# Nanobody variants against a Bacteroidia FAD-binding protein

The target is an FAD-binding FR-type domain-containing protein from Bacteroidia, possibly one domain of it.

Target sequence: MATISKAKVLSIKEHGSEIREYTFLLEKNHYFEAGSFLQLTLEQKEEYTRWPDSRNFSIASAFSEAGTIKLVIEKVGVYTTRIFNELSVGSVCTVKYAFGDFLLPFFDKTAPVCCIAGGTGIAPILSFCEQLQREHQSNRLHVYYSFKNEAEQQGVEILKTMVPPSQLHLFCTRQALHNLPNRRMDWNDIQQSKLDLKQAHFYICGGESFTSYFRKNLNEVGAANIYTDEW

Starting nanobody, numbered sequentially along the chain: EVQLVESGGGLVQAGGSLRLSCAASGFTVSEAVTTWYRQAPGKEREWVAAIFSDGSTMYADSVKGRFTISRDNSKNTVYLQMNSLKPEDTAVYYCNVLIITSTNRVLDYWGQGTQVTVSS

Structure prediction before any mutation:
Amino acid sequence: MATISKAKVLSIKEHGSEIREYTFLLEKNHYFEAGSFLQLTLEQKEEYTRWPDSRNFSIASAFSEAGTIKLVIEKVGVYTTRIFNELSVGSVCTVKYAFGDFLLPFFDKTAPVCCIAGGTGIAPILSFCEQLQREHQSNRLHVYYSFKNEAEQQGVEILKTMVPPSQLHLFCTRQALHNLPNRRMDWNDIQQSKLDLKQAHFYICGGESFTSYFRKNLNEVGAANIYTDEW
Amino acid sequence: EVQLVESGGGLVQAGGSLRLSCAASGFTVSEAVTTWYRQAPGKEREWVAAIFSDGSTMYADSVKGRFTISRDNSKNTVYLQMNSLKPEDTAVYYCNVLIITSTNRVLDYWGQGTQVTVSS
């Protein structure tokens, strides 16, 4: 059952000119599963009997009793441009949450969780990492994350604190960065993990072509548990 | 070390008033977000009111117009003035503090709570 809550901007972290990480305090703090998404509306009303124009964003944090959430928002059109212009620190918007089925496996608390993310597709992965760290299961995490340049590497510093170093794989496609591949991540990179294809859970989040590419390869080799989330 | 000490709770008749205090040490209240929560027996914890670093405030609909959150920076203390109290305001009231670090991490701290009991 979805909750409607006021959300106040506590902080904004800029990742270049096109991507921002927003931290909000929720007035109504209700449990949500890691990987869930919300609907954000800039329209202020006394009552939301009819849900107004809104945009969907993956929640980039795990449930917190403190009532905070993070969103990773890319400026891609008119409404997200409005978000960048209208939401400054201290601004209030309204969210409706939680939705989605891109979630950690309920029945399997031991198998590897392999996350394959491109760009802002890292958002639900950050939520997974935070949840698993809280459960003392970070050793399950394998993260493959591709981003365009140094400015747009949202969440990398926090990922380094949550994912075992040997299991965190970073790719920078449009800029040479020290100690990182300067190329697109491909299927061979995932194969080198040597994960048990029948046991591991593969989570793919990114653009349509990115997601289709990795899903196709995982299907072809007989991976049993493949989950996708497209933006 | 961050410490939060709530005080000001007690027994009061319906229609009465109480002022809760959250005295802070180990950080500056004007640089943090302070939220009052309450929890009645057998119920989920409920957000009540918040005061933000810029001094702006937010209130739950159930308390709007009756409760006022404020801050005294010289005493490093946040207050919740509760007027026109009703039996349904009976709960343990908790002070919560959020600090956003320079690396954009959210740190949160909770007090131990202070009991408010409103008799009819």

All structures here are computed, and every verdict on binding comes from a prediction rather than a measurement.

## 1. Val33Thr + Arg105Leu

This pair of mutations was predicted to boost binding over the starting design. In the binder's CDR3, Arg105 had only grazed target Lys70 and Ile158, whereas leucine packed against Ile158, on a helix. A nonpolar partner for that isoleucine, with less positive charge near the lysine, may have helped. In CDR1, Thr33 brushed target Leu10 and Leu25 as valine had. Neither mutation was tested alone, and the variant became the reference.

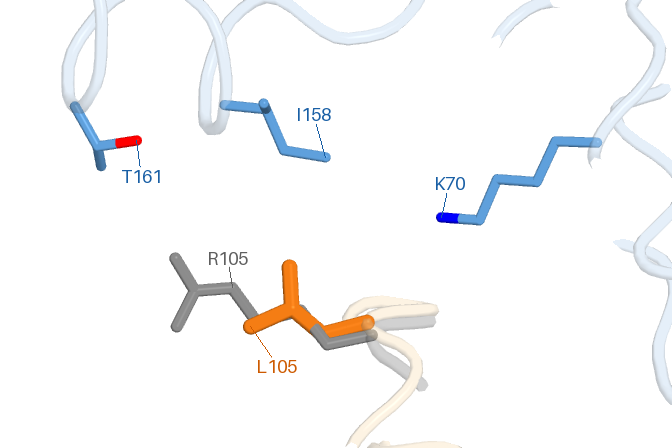
Arg105Leu near target Lys70, Ile158 and Thr161, with the old side chain gray, the new one orange and target residues blue. In every panel, a dashed line is a polar contact in that particular model; only those that persist from model to model count as bonds in the text.

## 2. Phe52Asp + Asp108Ser

The variant was a poorer predicted binder than the reference. In CDR2, Phe52 had rested on target Lys8, Leu10 and Leu25. Aspartate formed a salt bridge with Lys8 but left both leucines, perhaps a bad trade on a partly hydrophobic strand surface. In CDR3, Ser108 kept the packing on target Ala66. Elsewhere, binder Met58 reached target Val92, while binder Val106 came off target Thr68. The reference stayed.

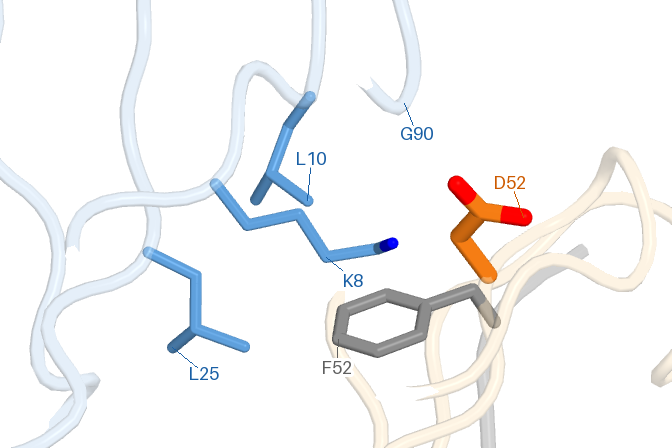
Phe52Asp with target Lys8, Leu10, Leu25 and Gly90.

## 3. Ile100Gln + Asn104Leu

These CDR3 mutations were predicted to diminish binding sharply, and the variant could not be placed reliably on the target. In the reference, Ile100 lay against target Leu10, Ser11 and Thr23. Binder Asn104 hydrogen-bonded to target Ser11 and Glu21, packed on Lys13 and made a backbone hydrogen bond to Lys70. Glutamine would put a polar group on the leucine, while Leu104 could make no side-chain hydrogen bonds. Either could explain the loss, and both were dropped.

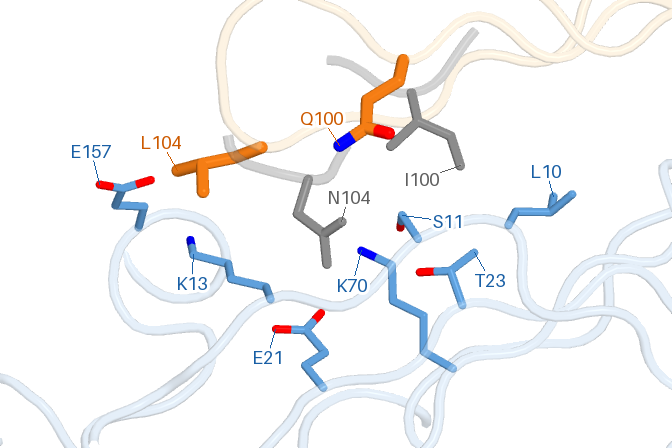
Ile100Gln + Asn104Leu laid onto the reference pose, near target Leu10, Ser11, Lys13, Glu21, Thr23 and Lys70.

## 4. Phe52Met + Leu105Val

A much poorer predicted binder resulted. Binder Met52 held on to target Lys8 and Leu10 but not Leu25, and Val105 still packed against target Ile158. Binder Val106 again lost target Thr68. A flexible methionine or a shifted CDR3 might have been costly, but these modest contact changes did not account for so large a drop. The reference was kept.

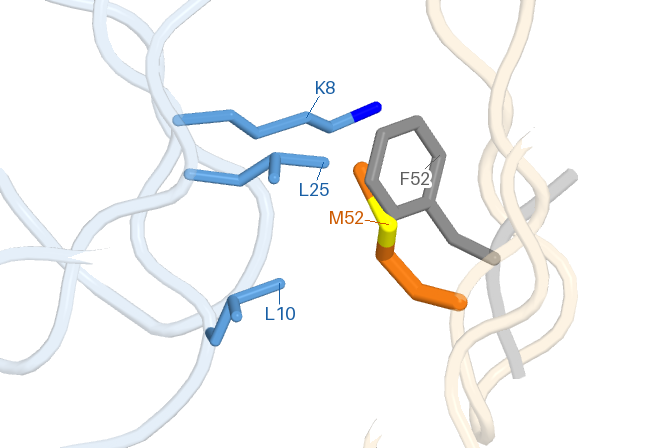
Phe52Met beside target Lys8, Leu10 and Leu25.

## 5. Tyr59Asn + Leu98Thr

Together, these mutations were predicted to diminish binding greatly. Leu98, in CDR3, had packed on target Thr68, whereas the smaller, more polar threonine only skimmed Leu10, Ala66 and Thr68. In CDR2, Asn59 stayed at the fringe of target Glu27, like the tyrosine before it. Lost nonpolar packing at binder position 98 was the more visible cause, though it was not isolated. Neither mutation was retained.

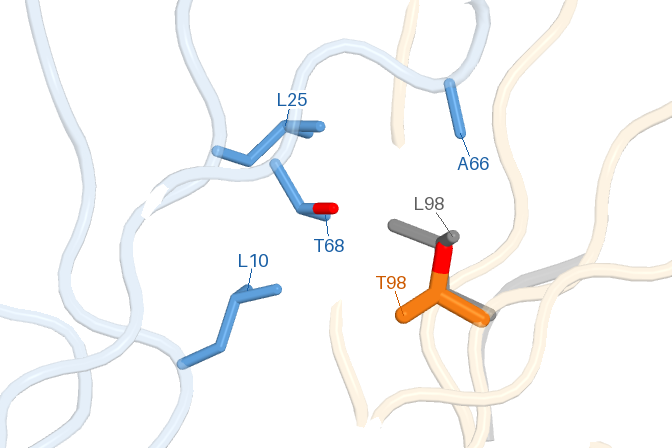
Leu98Thr among target Leu10, Leu25, Ala66 and Thr68.

## 6. Leu98Ile + Asp108Ala

This variant was a better predicted binder and became the reference. Binder Ile98 kept the packing on target Thr68 and added the loop residue Ala66. Binder Ala108 only brushed Ala66, against which aspartate had packed. Isoleucine, branched close to the backbone, may have fitted this surface better. Removing a charge beside the alanine could also have helped, although Asp108Ser had done so in a poorer variant.

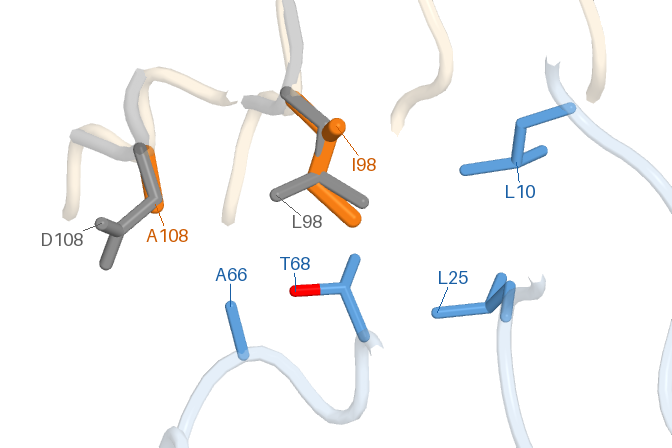
Leu98Ile + Asp108Ala with target Leu10, Leu25, Ala66 and Thr68.

## 7. Tyr59Trp + Ile98Leu

The combination was predicted to diminish binding. Back as leucine, binder residue 98 kept target Thr68 but gave up Ala66, and binder Ile100 lost target Thr23. Despite its larger ring, Trp59 made no more than glancing contact with target Glu27. This fitted a preference for isoleucine over leucine, but the tryptophan could have contributed. The reference kept Tyr59 and Ile98.

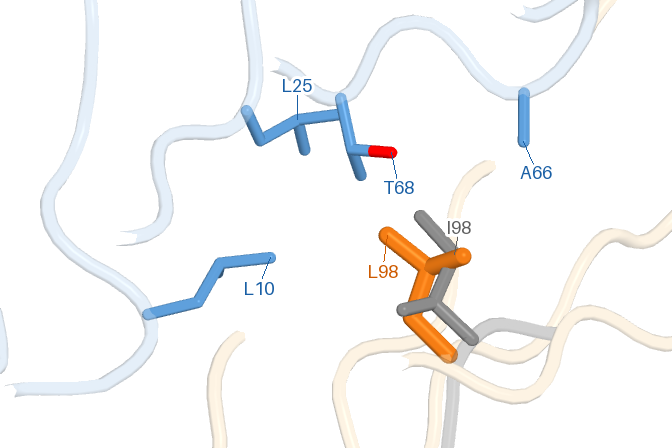
Ile98Leu facing target Leu10, Leu25, Ala66 and Thr68.

## 8. Asn96Trp + Val106His

With these CDR3 mutations the nanobody was a far poorer predicted binder, with no dependable pose. In the reference, Asn96 lightly touched target Ala66 and Val106 packed on target Thr68. Both replacements brought in bulky rings, which may have crowded the interface or reshaped the loop. Without a trustworthy structure the cause stayed open, and the variant was discarded.

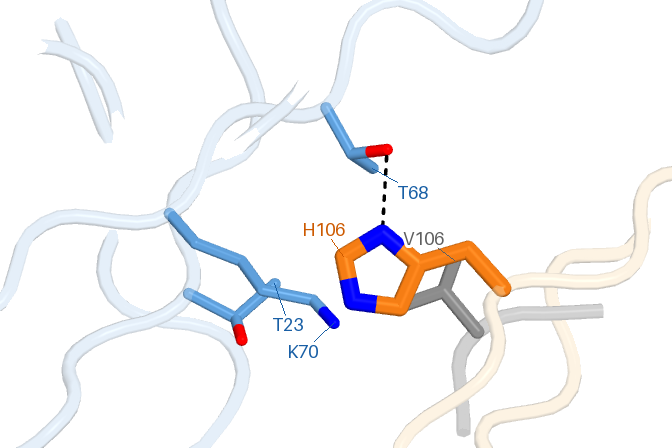
Val106His near target Thr23, Thr68 and Lys70.

## 9. Thr35Asp + Tyr59Met

Predicted binding was essentially unchanged. Binder Thr35, in CDR1, had grazed target Leu25, and Tyr59 had grazed target Glu27. Neither replacement made a consistent contact with the target. The nanobody also took a different pose, so the result did not show that these mutations would be tolerated in the original one. The reference stood.

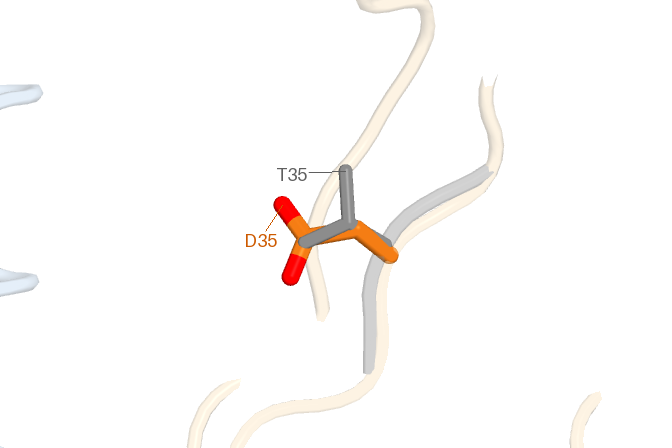
Thr35Asp with the old binder laid onto the new pose, and no target residue close enough to be drawn.

## 10. Phe52Tyr + Ser56Arg

This CDR2 pair was predicted to diminish binding severely, and no convincing pose emerged. In the reference, Phe52 covered target Lys8, Leu10 and Leu25, while Ser56 hydrogen-bonded to Lys8. Arginine would replace that small partner with a long positive side chain that could repel the lysine. Tyrosine's added hydroxyl might also have lacked room. Both were left behind.

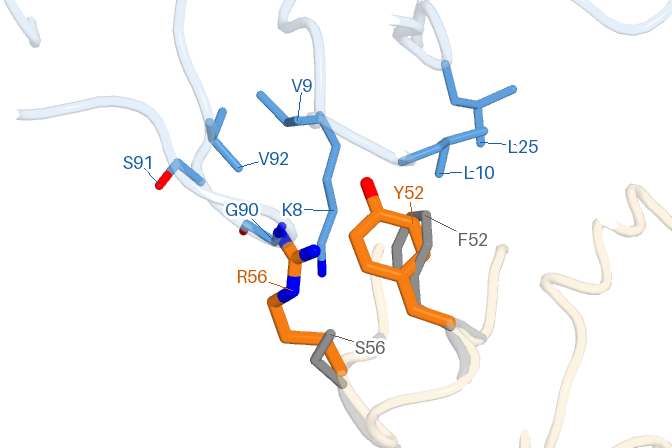
Phe52Tyr + Ser56Arg laid onto the reference pose, near target Lys8, Val9, Leu10, Leu25, Gly90 and Val92.

## 11. Phe52Val + Ile98Val

The two valines gave a better predicted binder, which became the reference. Binder Val52 packed on target Lys8 and Leu10 but not Leu25, and Val98 kept target Thr68 but not Ala66. Binder Asp54 gained packing on target Val89, while binder Trp110 left target Glu65 and Ala66.

Smaller side chains may have let CDR2 settle closer, although neither mutation could be credited alone. Methionine at 52 and leucine at 98 had touched the same residues as these valines in poorer variants, so compact, branched shape may have mattered more than reaching target Leu25 or Ala66.

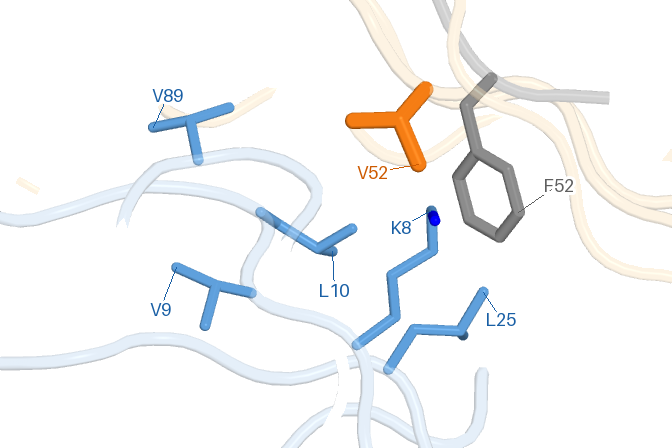
Phe52Val with target Lys8, Val9, Leu10, Leu25 and Val89.

## 12. Ser53Leu + Asn104Asp

Here the mutations were predicted to diminish binding substantially. Binder Asp104 formed a salt bridge with target Lys13 and kept the backbone hydrogen bond to Lys70. However, it put a negative charge beside target Glu21, to which asparagine had hydrogen-bonded, and that repulsion plausibly outweighed the bridge. In CDR2, Ser53 had brushed target Leu10 and Val89, while leucine brushed only Leu10. Binder Ile100 also lost target Ser11. The reference was unchanged.

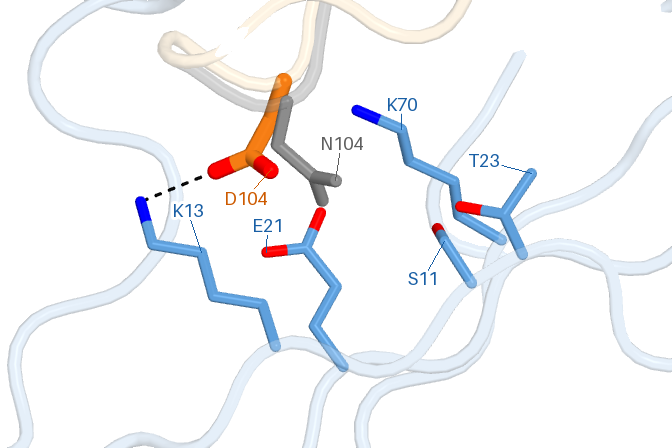
Asn104Asp among target Ser11, Lys13, Glu21, Thr23 and Lys70.

## 13. Thr35Phe + Asn96Met

The variant was a much poorer predicted binder. Both larger side chains turned light touches into packing, binder Phe35 on target Leu25 and Met96 on target Ala66. Binder Tyr37 gained a hydrogen bond to the backbone of target Glu65, binder Arg45 formed a salt bridge with that glutamate, and binder Met58 reached target Glu27. Yet in CDR3, Ile100 lost target Leu10 and Val106 lost target Thr68. The added bulk may have tilted the loop off the strands, and the variant was set aside.

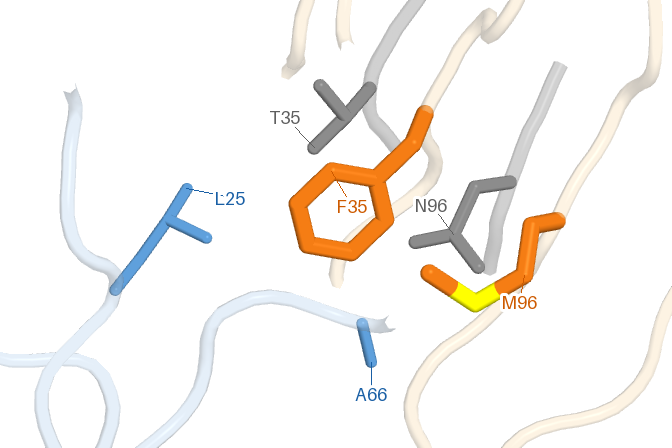
Thr35Phe + Asn96Met beside target Leu25 and Ala66.

## 14. Ser56Val + Ser102Ile

These mutations were predicted to diminish binding by a wide margin. Lacking a hydroxyl, binder Val56 lost the hydrogen bond to target Lys8 and merely skimmed Gly90. In CDR3, Ile102 stayed at the edge of target Lys13, as serine had. Binder Asp54 also left target Val89, and Ile100 left target Leu10 and Ser11. Losing the lysine's partner may have loosened both loops. Neither mutation was kept.

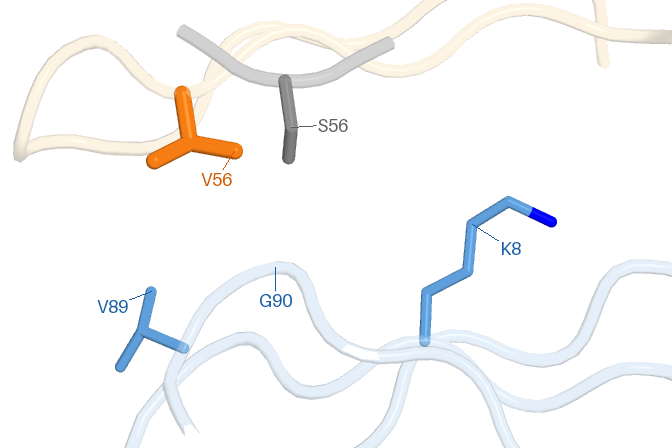
Ser56Val near target Lys8, Val89 and Gly90.

## The best design and what the predictions favor

Variant 11 was the best overall and a far better predicted binder than the start, with a confidently modelled interface. It carried Val33Thr + Phe52Val + Leu98Val + Arg105Leu + Asp108Ala.

Final sequence: EVQLVESGGGLVQAGGSLRLSCAASGFTVSEATTTWYRQAPGKEREWVAAIVSDGSTMYADSVKGRFTISRDNSKNTVYLQMNSLKPEDTAVYYCNVVIITSTNLVLAYWGQGTQVTVSS

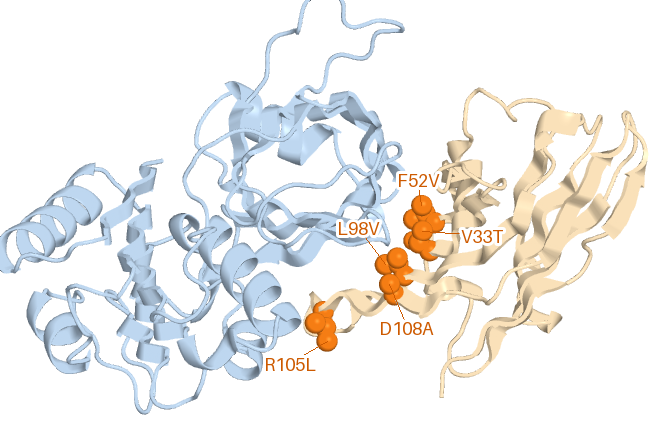
The final complex, with the target pale blue, the binder pale orange and side chains that differ from the start as orange spheres.

Because mutations came in pairs, preferences at single positions remain inferences. The predictions favor compact, mostly nonpolar side chains across the target's strands: binder Thr33, Val52 and Ile100 on target Leu10, and binder Val98 and Val106 on target Thr68. Binder Trp47 on target Glu27, Asp54 on target Val89 and Met58 on target Lys6 and Lys8 completed the packing. Leucine at binder position 105 and alanine at 108 arrived in improved variants, though neither made a firm contact in the final model.

Beside the target's charged residues, the predictions favor small, neutral hydrogen-bonding partners: binder Ser56 for target Lys8, and binder Asn104 for target Glu21, along with its backbone bond to Lys70. They disfavor replacing those partners with charged or hydrophobic residues, making binder positions 52, 98 or 100 more polar, and adding bulk at 35, 96 or 106. In this pose, new salt bridges did not make up for changes that pulled CDR3 away from target Leu10, Ser11 or Thr68.